# Mutating an antibody Fv against a CesT family chaperone

A tyrosine on one of the target's strands touches both chains of the starting antibody, in a site that mixes leucines with many acidic side chains. The target is a CesT family type III secretion system chaperone from Gammaproteobacteria, and the binder is an antibody Fv.

Target sequence: MNAQFEYLVKQVLLAIGLELEPTPEGLYIMEVDGKLDIYLSCHEEKWVLLYCELGEVNDESKILAATNLFGKEWPAHIIGQYEEKIIFWSQHCLDSLTPVELKSWLERFIQDAEGQLSELLAFDIGE

Starting design: VH: QVQLQESGAELMKPGASVKLSCKTSGYNFTSSKIEWLKQRPGHGLEWVGEIFPGTGNTKYNEKFKGRATFTADTSSNMAYMQLSSLTTEDSAIYYCARGSISDLRGLKYWGQGTSVTVSS VL: DIVMTQSPSSLSVSAGEKVTLSCKSSQSLSDDLPPLNYLAWYQQKPGQAPKLLIYGASVRASGVPDRFTGSGSGTDFTLTISSVQAEDLAVYYCQNRYYYPYTFGAGTKLELK

Backbone model:
């Protein structure tokens, strides 16, 4: 468990008024609107990773993985496919990340993930 | 809130087919999986398989492949399991359950179970 | 198929005692990135559907009392009840959520003396 990472997350959780304990492995799992699980972890003591699953696709759903996230914001948010799952993820260097930046990034990541889920549901229902 | 209501008890003969239903409400039916489970008295729980109603994708436990068929009707929010070539070993309570998008969360919402009795 | 082995098969304890239930899998249920443990615990009382207690090996589902604690990784998992109460009489199942089929253990029956 990285102490700098734990400090950063603790500050953000206090700022948003959320009580959340990490897993023994140091992973934070945040449930959003009863539909999405947002994962927040530290990788190789260098990277902060935000990650969620948006649903399942069949083998023909490579079109759903096409990126429309040509954003001007850092870090970039990436949509892709891993096995049968639609994956939405982003990462940032731990050493240069502040609590204010993490909070802003987390809020933007959640907002963008919800937007992607809404687009996928609209296609599935036959918009 | 979220509810899964299963069909009533079934009394069947060996070799017949049965179709069990699971009516869902209180959530978006197309956005999460429906999983089917079997429980025989004294034998614990057995995963039969799953369907993702949004895409129609299915996965079956190999023990039931070829005999179990999952379908979903998104206009009525109904999931179905058909089990063919019944034997007395198929006598059990069958559950439908709903998970989240992520498999990590397990099965939070369960139907009340449907008893199937197969007697010779 | 991933085989889930639970022990003991049954357990009789006094109210207020600490109990530890074991669940072992024939294959690792853990990923490294993100570090997830694909193991769930359920409680089932007579005549009822199972109730989810723990997911991710260690995360309590909402509404589950603090006395229930899940732990473990890889192939070895435990469910601990820090102070058993009368309403905890049930059969406890662990379930592999790592890969199909999502197999269950045979269960551990908890009884009070």
């Amino acid at each position: 468990m990285n102490a700098q990472f734990e400090y950063l997350v603790k500050q953000v959780l206090l700022a948003i008024g959320l009580e959340l304990e990490p897993t023994p492995e140091g992973l934070y799992i945040m449930e959003v609107d009863g539909k999405l699980d947002i994962y927040l972890s530290c990788h190789e003591e260098k990277w902060v990773l935000l990650y969620c699953e948006l649903g399942e696709v069949n083998d023909e759903s490579k079109i759903l993985a096409a990126t429309n996230l040509f954003g001007k914001e850092w870090p970039a948010h990436i949509i892709g496919q891993y096995e049968e799952k639609i994956i939405f993820w982003s990462q940032h260097c731990l050493d240069s990340l502040t609590p204010v930046e993490l909070k802003s990034w987390l809020e933007r990541f959640i907002q963008d993930a919800e937007g992607q889920l809404s687009e996928l549901l609209a296609f599935d229902i036959g918009e | 809130q979220v509810q899964l209501q299963e069909s009533g008890a079934e009394l069947m003969k060996p070799g017949a087919s049965v179709k069990l239903s699971c009516k869902t409400s209180g959530y978006n039916f197309t956005s999460s999986k429906i999983e089917w489970l079997k429980q025989r008295p004294g034998h614990g729980l057995e995963w039969v398989g799953e369907i993702f109603p949004g895409t129609g994708n299915t996965k079956y436990n190999e023990k039931f492949k070829g005999r179990a068929t999952f379908t979903a009707d998104t206009s009525s929010n109904m999931a179905y399991m058909q089990l063919s070539s019944l034997t007395t070993e198929d006598s059990a309570i069958y559950y439908c359950a709903r998970g989240s998008i992520s498999d990590l969360r397990g099965l939070k919402y369960w139907g009340q179970g449907t008893s199937v009795t197969v007697s010779s | 198929d991933i085989v889930m082995t639970q022990s003991p098969s049954s357990l009789s304890v006094s109210a207020g005692e600490k109990v530890t239930l074991s669940c072992k899998s024939s294959q690792s249920l853990s990923d490294d990135l993100p570090p997830l443990n694909y193991l769930a615990w359920y409680q089932q009382k007579p005549g009822q559907a199972p109730k989810l207690l723990i997911y991710g090996a260690s995360v309590r589902a909402s509404g589950v009392p603090d006395r229930f604690t899940g732990s473990g990784s890889g192939t070895d998992f435990t469910l601990t009840i820090s102070s058993v109460q009368a309403e905890d009489l049930a059969v406890y199942y662990c379930q592999n959520r790592y890969y199909y089929p999502y197999t269950f253990g045979a269960g551990t029956k908890l009884e009070l003396k």

Numbering runs sequentially along each chain, without an antibody numbering scheme. All structures and mutation effects here come from a structure prediction model, and none is measured.

That tyrosine, target Y39, hydrogen bonds with heavy-chain S102 and lies against heavy-chain L104 and light-chain L36. Heavy-chain R105 forms salt bridges with target E31 and D37, while heavy-chain K33 and K59 pair with target E56 and E84, respectively. Each mutant is made from the baseline, the best design so far, and compared with it.

## 1. What does heavy-chain S100R do?

Result: Computed binding goes up sharply. The serine in CDR-H3 only grazes target D37. Arginine lies against target E31, forms salt bridges with E31 and D37, and hydrogen bonds to the backbone of target L36. Its length and positive charge probably suit this acidic patch.

Elsewhere, heavy-chain S31, F52 and T55 gain contacts, while heavy-chain D103 loses its salt bridge to target K85. S100R is carried forward.

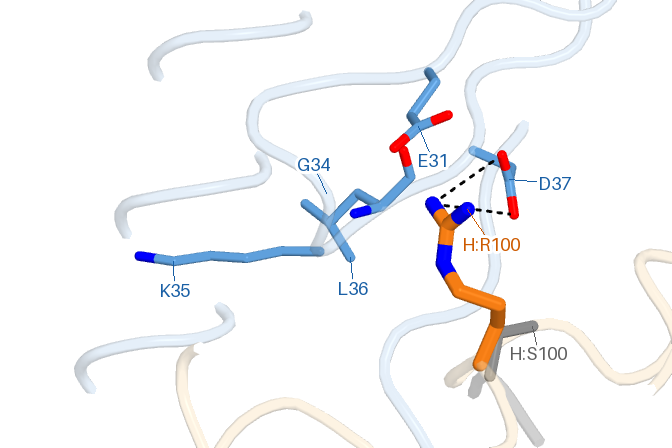
Heavy-chain S100R near target E31, L36 and D37, with the old side chain gray, the new one orange and target residues blue. These views use one predicted model apiece and draw its polar contacts as dashes; the text follows the consensus of the predictions, so the two can differ.

## 2. How does heavy-chain I101E fare?

Result: Predicted affinity falls steeply. The CDR-H3 isoleucine rests against target E53, L54 and L117. The mutant cannot be placed reliably, so its contacts are unknown, but a carboxylate is plausibly unwelcome beside leucines and another glutamate. I101 stays.

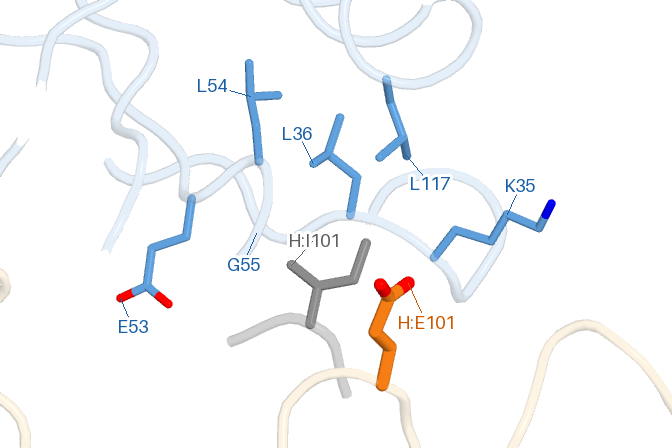
Heavy-chain I101E with target E53, L54 and L117.

## 3. What follows from heavy-chain R100D?

Result: This mutation is predicted to weaken binding greatly. The model finds no dependable arrangement for the complex. Aspartate cannot reproduce arginine's salt bridges to target E31 and D37 and would be expected to repel both. The baseline keeps R100.

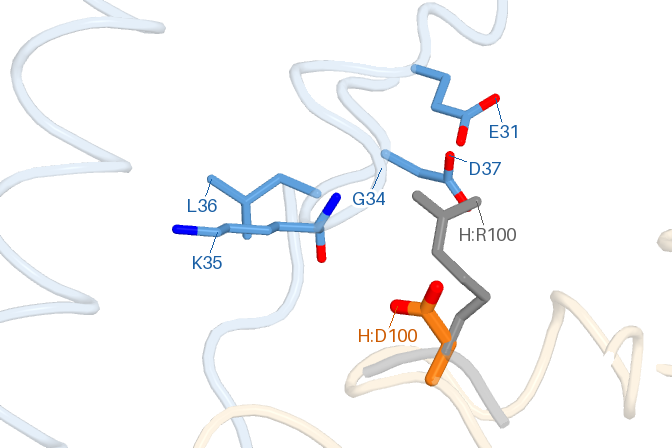
Heavy-chain R100D beside target E31 and D37.

## 4. What about heavy-chain N57E with heavy-chain I101M?

Result: The mutant ranks far lower. In the baseline, N57 in CDR-H2 touches and hydrogen bonds with target N58, while I101 meets target E53, L54 and L117. The new contacts are too uncertain to read. Glutamate adds a charge and methionine replaces a branched side chain with a flexible one, so either or both could be responsible. Neither is kept.

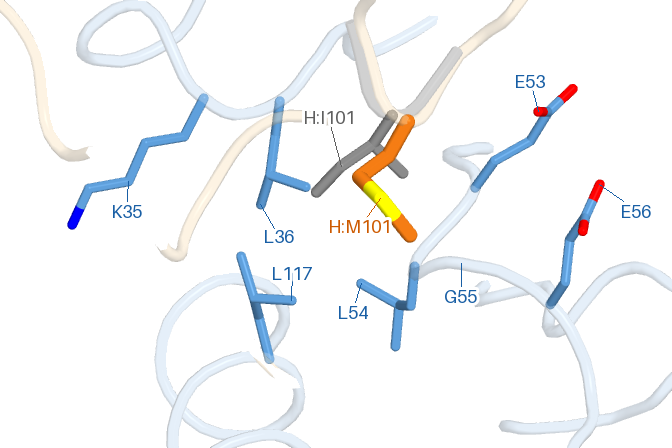
Heavy-chain I101M, overlaid on the baseline's pose, near target E53, L54 and L117.

## 5. What do light-chain L36Q and Y99R do together?

Result: Computed binding goes down sharply. L36 in CDR-L1 lies against target L27 and Y39. Glutamine still touches L27 but leaves Y39 and hydrogen bonds with target T23. In CDR-L3, Y99 has no consistent partner, whereas arginine forms a salt bridge with target E83.

Neighbouring CDR-L1 residues also lose contact with target E25, H43 and L49. Disturbed packing may outweigh the new polar bonds, though the mutations' effects cannot be separated. Both are dropped.

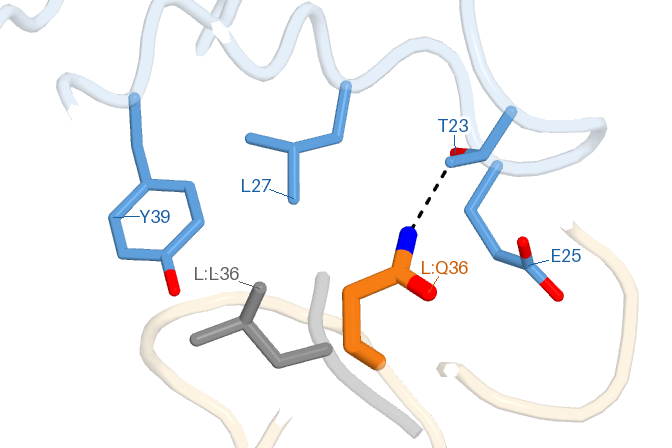
Light-chain L36Q among target T23, E25, L27 and Y39.

## 6. How does light-chain Y38F compare?

Result: It is predicted to impair binding severely. This CDR-L1 tyrosine hydrogen bonds with target E53, and phenylalanine keeps the ring without the hydroxyl. The mutant has no trustworthy pose, but so large an effect from so small a change suggests that the hydroxyl matters. Y38 is retained.

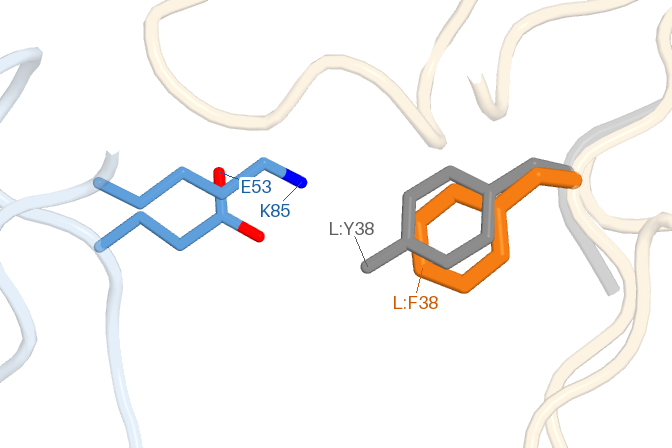
Light-chain Y38F, overlaid on the baseline's pose, with target E53 and K85.

## 7. What happens with heavy-chain N57T?

Result: Predicted affinity is about the same. Asparagine touches and hydrogen bonds with target N58, which the shorter threonine hardly reaches. That hydrogen bond therefore appears dispensable. The baseline is unchanged.

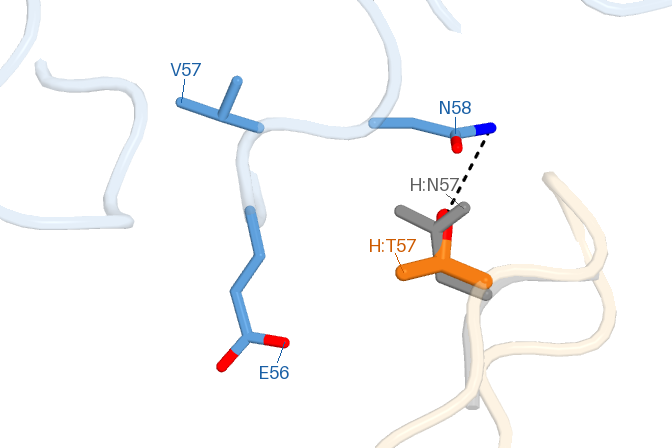
Heavy-chain N57T next to target E56, V57 and N58.

## 8. What does light-chain L33V do?

Result: The mutation is predicted to strengthen binding. Leucine in CDR-L1 touches target H43 and L49, while valine keeps only H43. A compact side chain may let the loop settle more comfortably, but the contacts do not explain the gain. L33V joins the baseline.

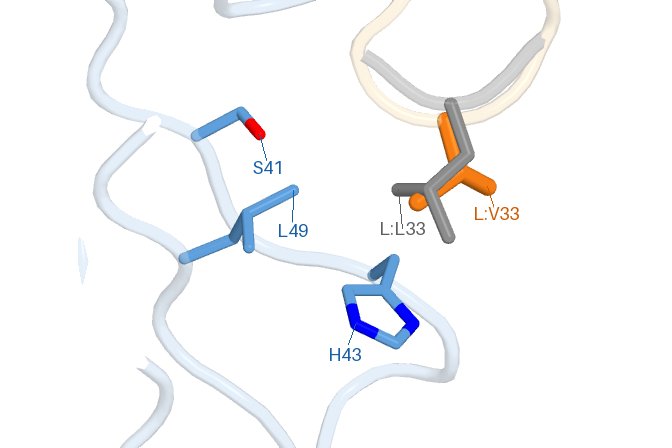
Light-chain L33V near target S41, H43 and L49.

## 9. How do heavy-chain S32L and light-chain P34T fare?

Result: Predicted affinity falls a long way. Heavy-chain S32 has no regular target contact, while light-chain P34 sits against target L49 and Y51. The mutant's placement is uncertain. Losing proline could loosen CDR-L1, or the larger leucine could crowd CDR-H1. Neither mutation is carried forward.

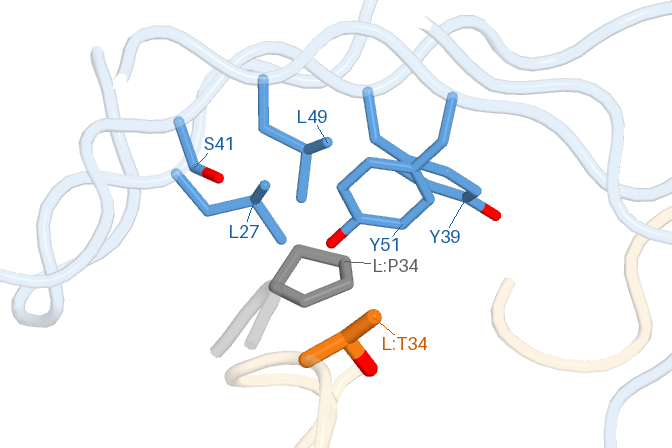
Light-chain P34T with target L27, Y39, L49 and Y51.

## 10. What follows from heavy-chain S102R?

Result: This mutant ranks far below the baseline. The CDR-H3 serine fits against target D37 and hydrogen bonds with target Y39. Arginine instead forms a salt bridge with target E53 and comes close to the like charge of target K85.

The antibody shifts, making some new contacts, but heavy-chain K33 and K59 lose their salt bridges to target E56 and E84. Arginine seems too large for the original arrangement, despite the acidic neighbours. S102 stays.

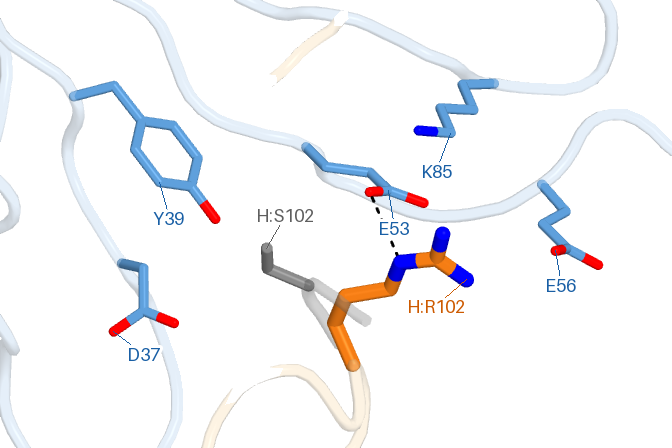
Heavy-chain S102R among target D37, Y39, E53 and K85.

## 11. What about heavy-chain N28D with heavy-chain T30R?

Result: Computed binding goes up. In CDR-H1, N28 has no lasting contact, whereas aspartate lies against target K35 and forms a salt bridge with it. T30 only brushes target L121, and arginine likewise only brushes L121 and I125. The salt bridge is a plausible explanation, but neither mutation is tested alone. Both enter the baseline.

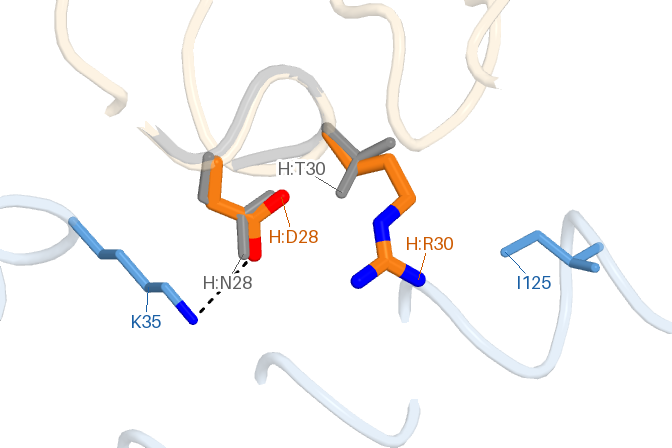
Heavy-chain N28D and T30R with target K35 and I125.

## 12. What do heavy-chain R100S and light-chain V33L do together?

Result: The pair is predicted to weaken binding greatly. Both mutations restore starting residues. Serine gives up the salt bridges to target E31 and D37 and the bond to the target L36 backbone. Leucine regains target L49, and light-chain Y38 loses its hydrogen bond to target E53.

Mutants 1 and 8 isolate these positions and suggest that losing arginine costs more. The baseline keeps heavy-chain R100 and light-chain V33.

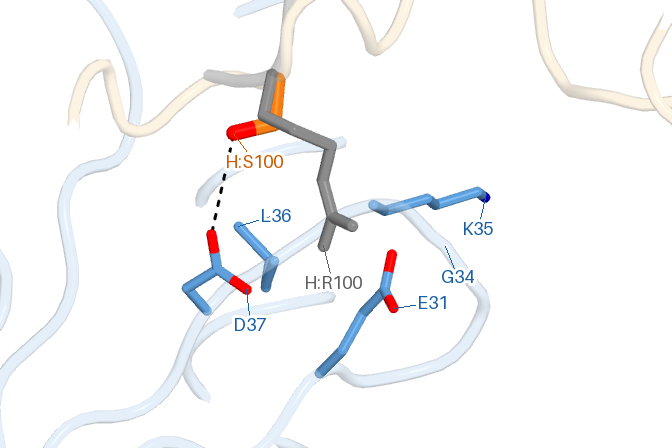
Heavy-chain R100S beside target E31, L36 and D37.

## 13. How does heavy-chain F52L compare?

Result: Computed binding holds roughly level. Phenylalanine and leucine both merely skim target L121 from CDR-H2, so the aromatic ring probably adds little. Heavy-chain I101 also loses contact with target L117, at no evident cost. F52 remains.

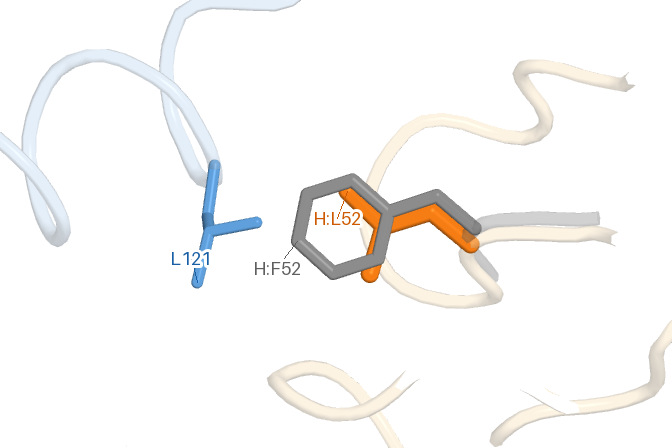
Heavy-chain F52L next to target L121.

## 14. What happens with heavy-chain S32N and F52L?

Result: The mutant ranks about even with the baseline. Unlike serine, asparagine hydrogen bonds to the backbone of target G34, but heavy-chain R98 loses its own bond to that backbone, so the changes may cancel. Leucine here lacks even phenylalanine's faint contact with target L121. Neither mutation is adopted.

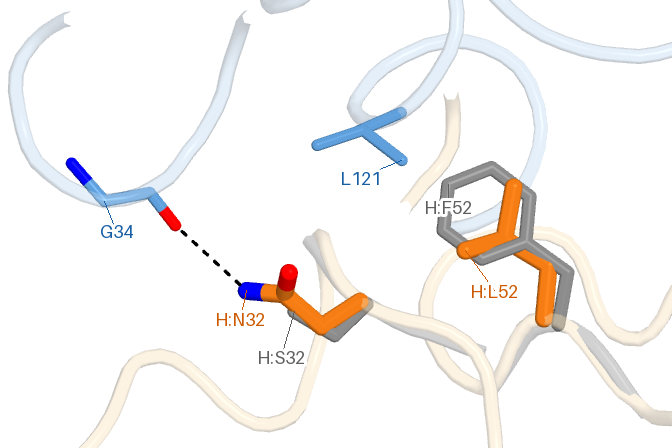
Heavy-chain S32N and F52L with target G34 and L121.

## The final design

The best design overall is mutant 11, carrying heavy-chain N28D, T30R and S100R with light-chain L33V. It ranks far higher than the start, and its interface is predicted with confidence.

Final design: VH: QVQLQESGAELMKPGASVKLSCKTSGYDFRSSKIEWLKQRPGHGLEWVGEIFPGTGNTKYNEKFKGRATFTADTSSNMAYMQLSSLTTEDSAIYYCARGRISDLRGLKYWGQGTSVTVSS VL: DIVMTQSPSSLSVSAGEKVTLSCKSSQSLSDDVPPLNYLAWYQQKPGQAPKLLIYGASVRASGVPDRFTGSGSGTDFTLTISSVQAEDLAVYYCQNRYYYPYTFGAGTKLELK

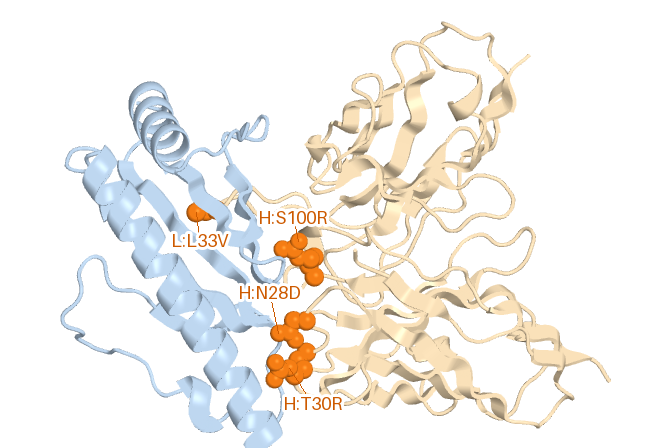
The final complex, with the target pale blue, the binder pale orange and side chains that differ from the start as orange spheres.

## What this target wants from a binder

The predictions most clearly favor a long, positive side chain at heavy-chain 100, where arginine reaches target E31 and D37. Beside it, they favor hydrophobic isoleucine at 101, against target L54, and small, polar serine at 102, bonded to target Y39. Heavy-chain D28 and R30 are favored as a pair, with the aspartate meeting target K35.

On the light chain, the model prefers valine to leucine at 33 and keeps tyrosine at 38, which hydrogen bonds with target E53 and K85 in the final design. Nonpolar light-chain P34 and L36 look worth preserving, though each is changed only in a double mutant. Heavy-chain 32, 52 and 57 tolerate some modest substitutions.

The predictions argue against acidic residues at heavy-chain 100 or 101, bulky arginine at heavy-chain 102, and removing the hydroxyl of light-chain Y38. Even on this acidic surface, added positive charge appears to help only where it fits without displacing the surrounding interface.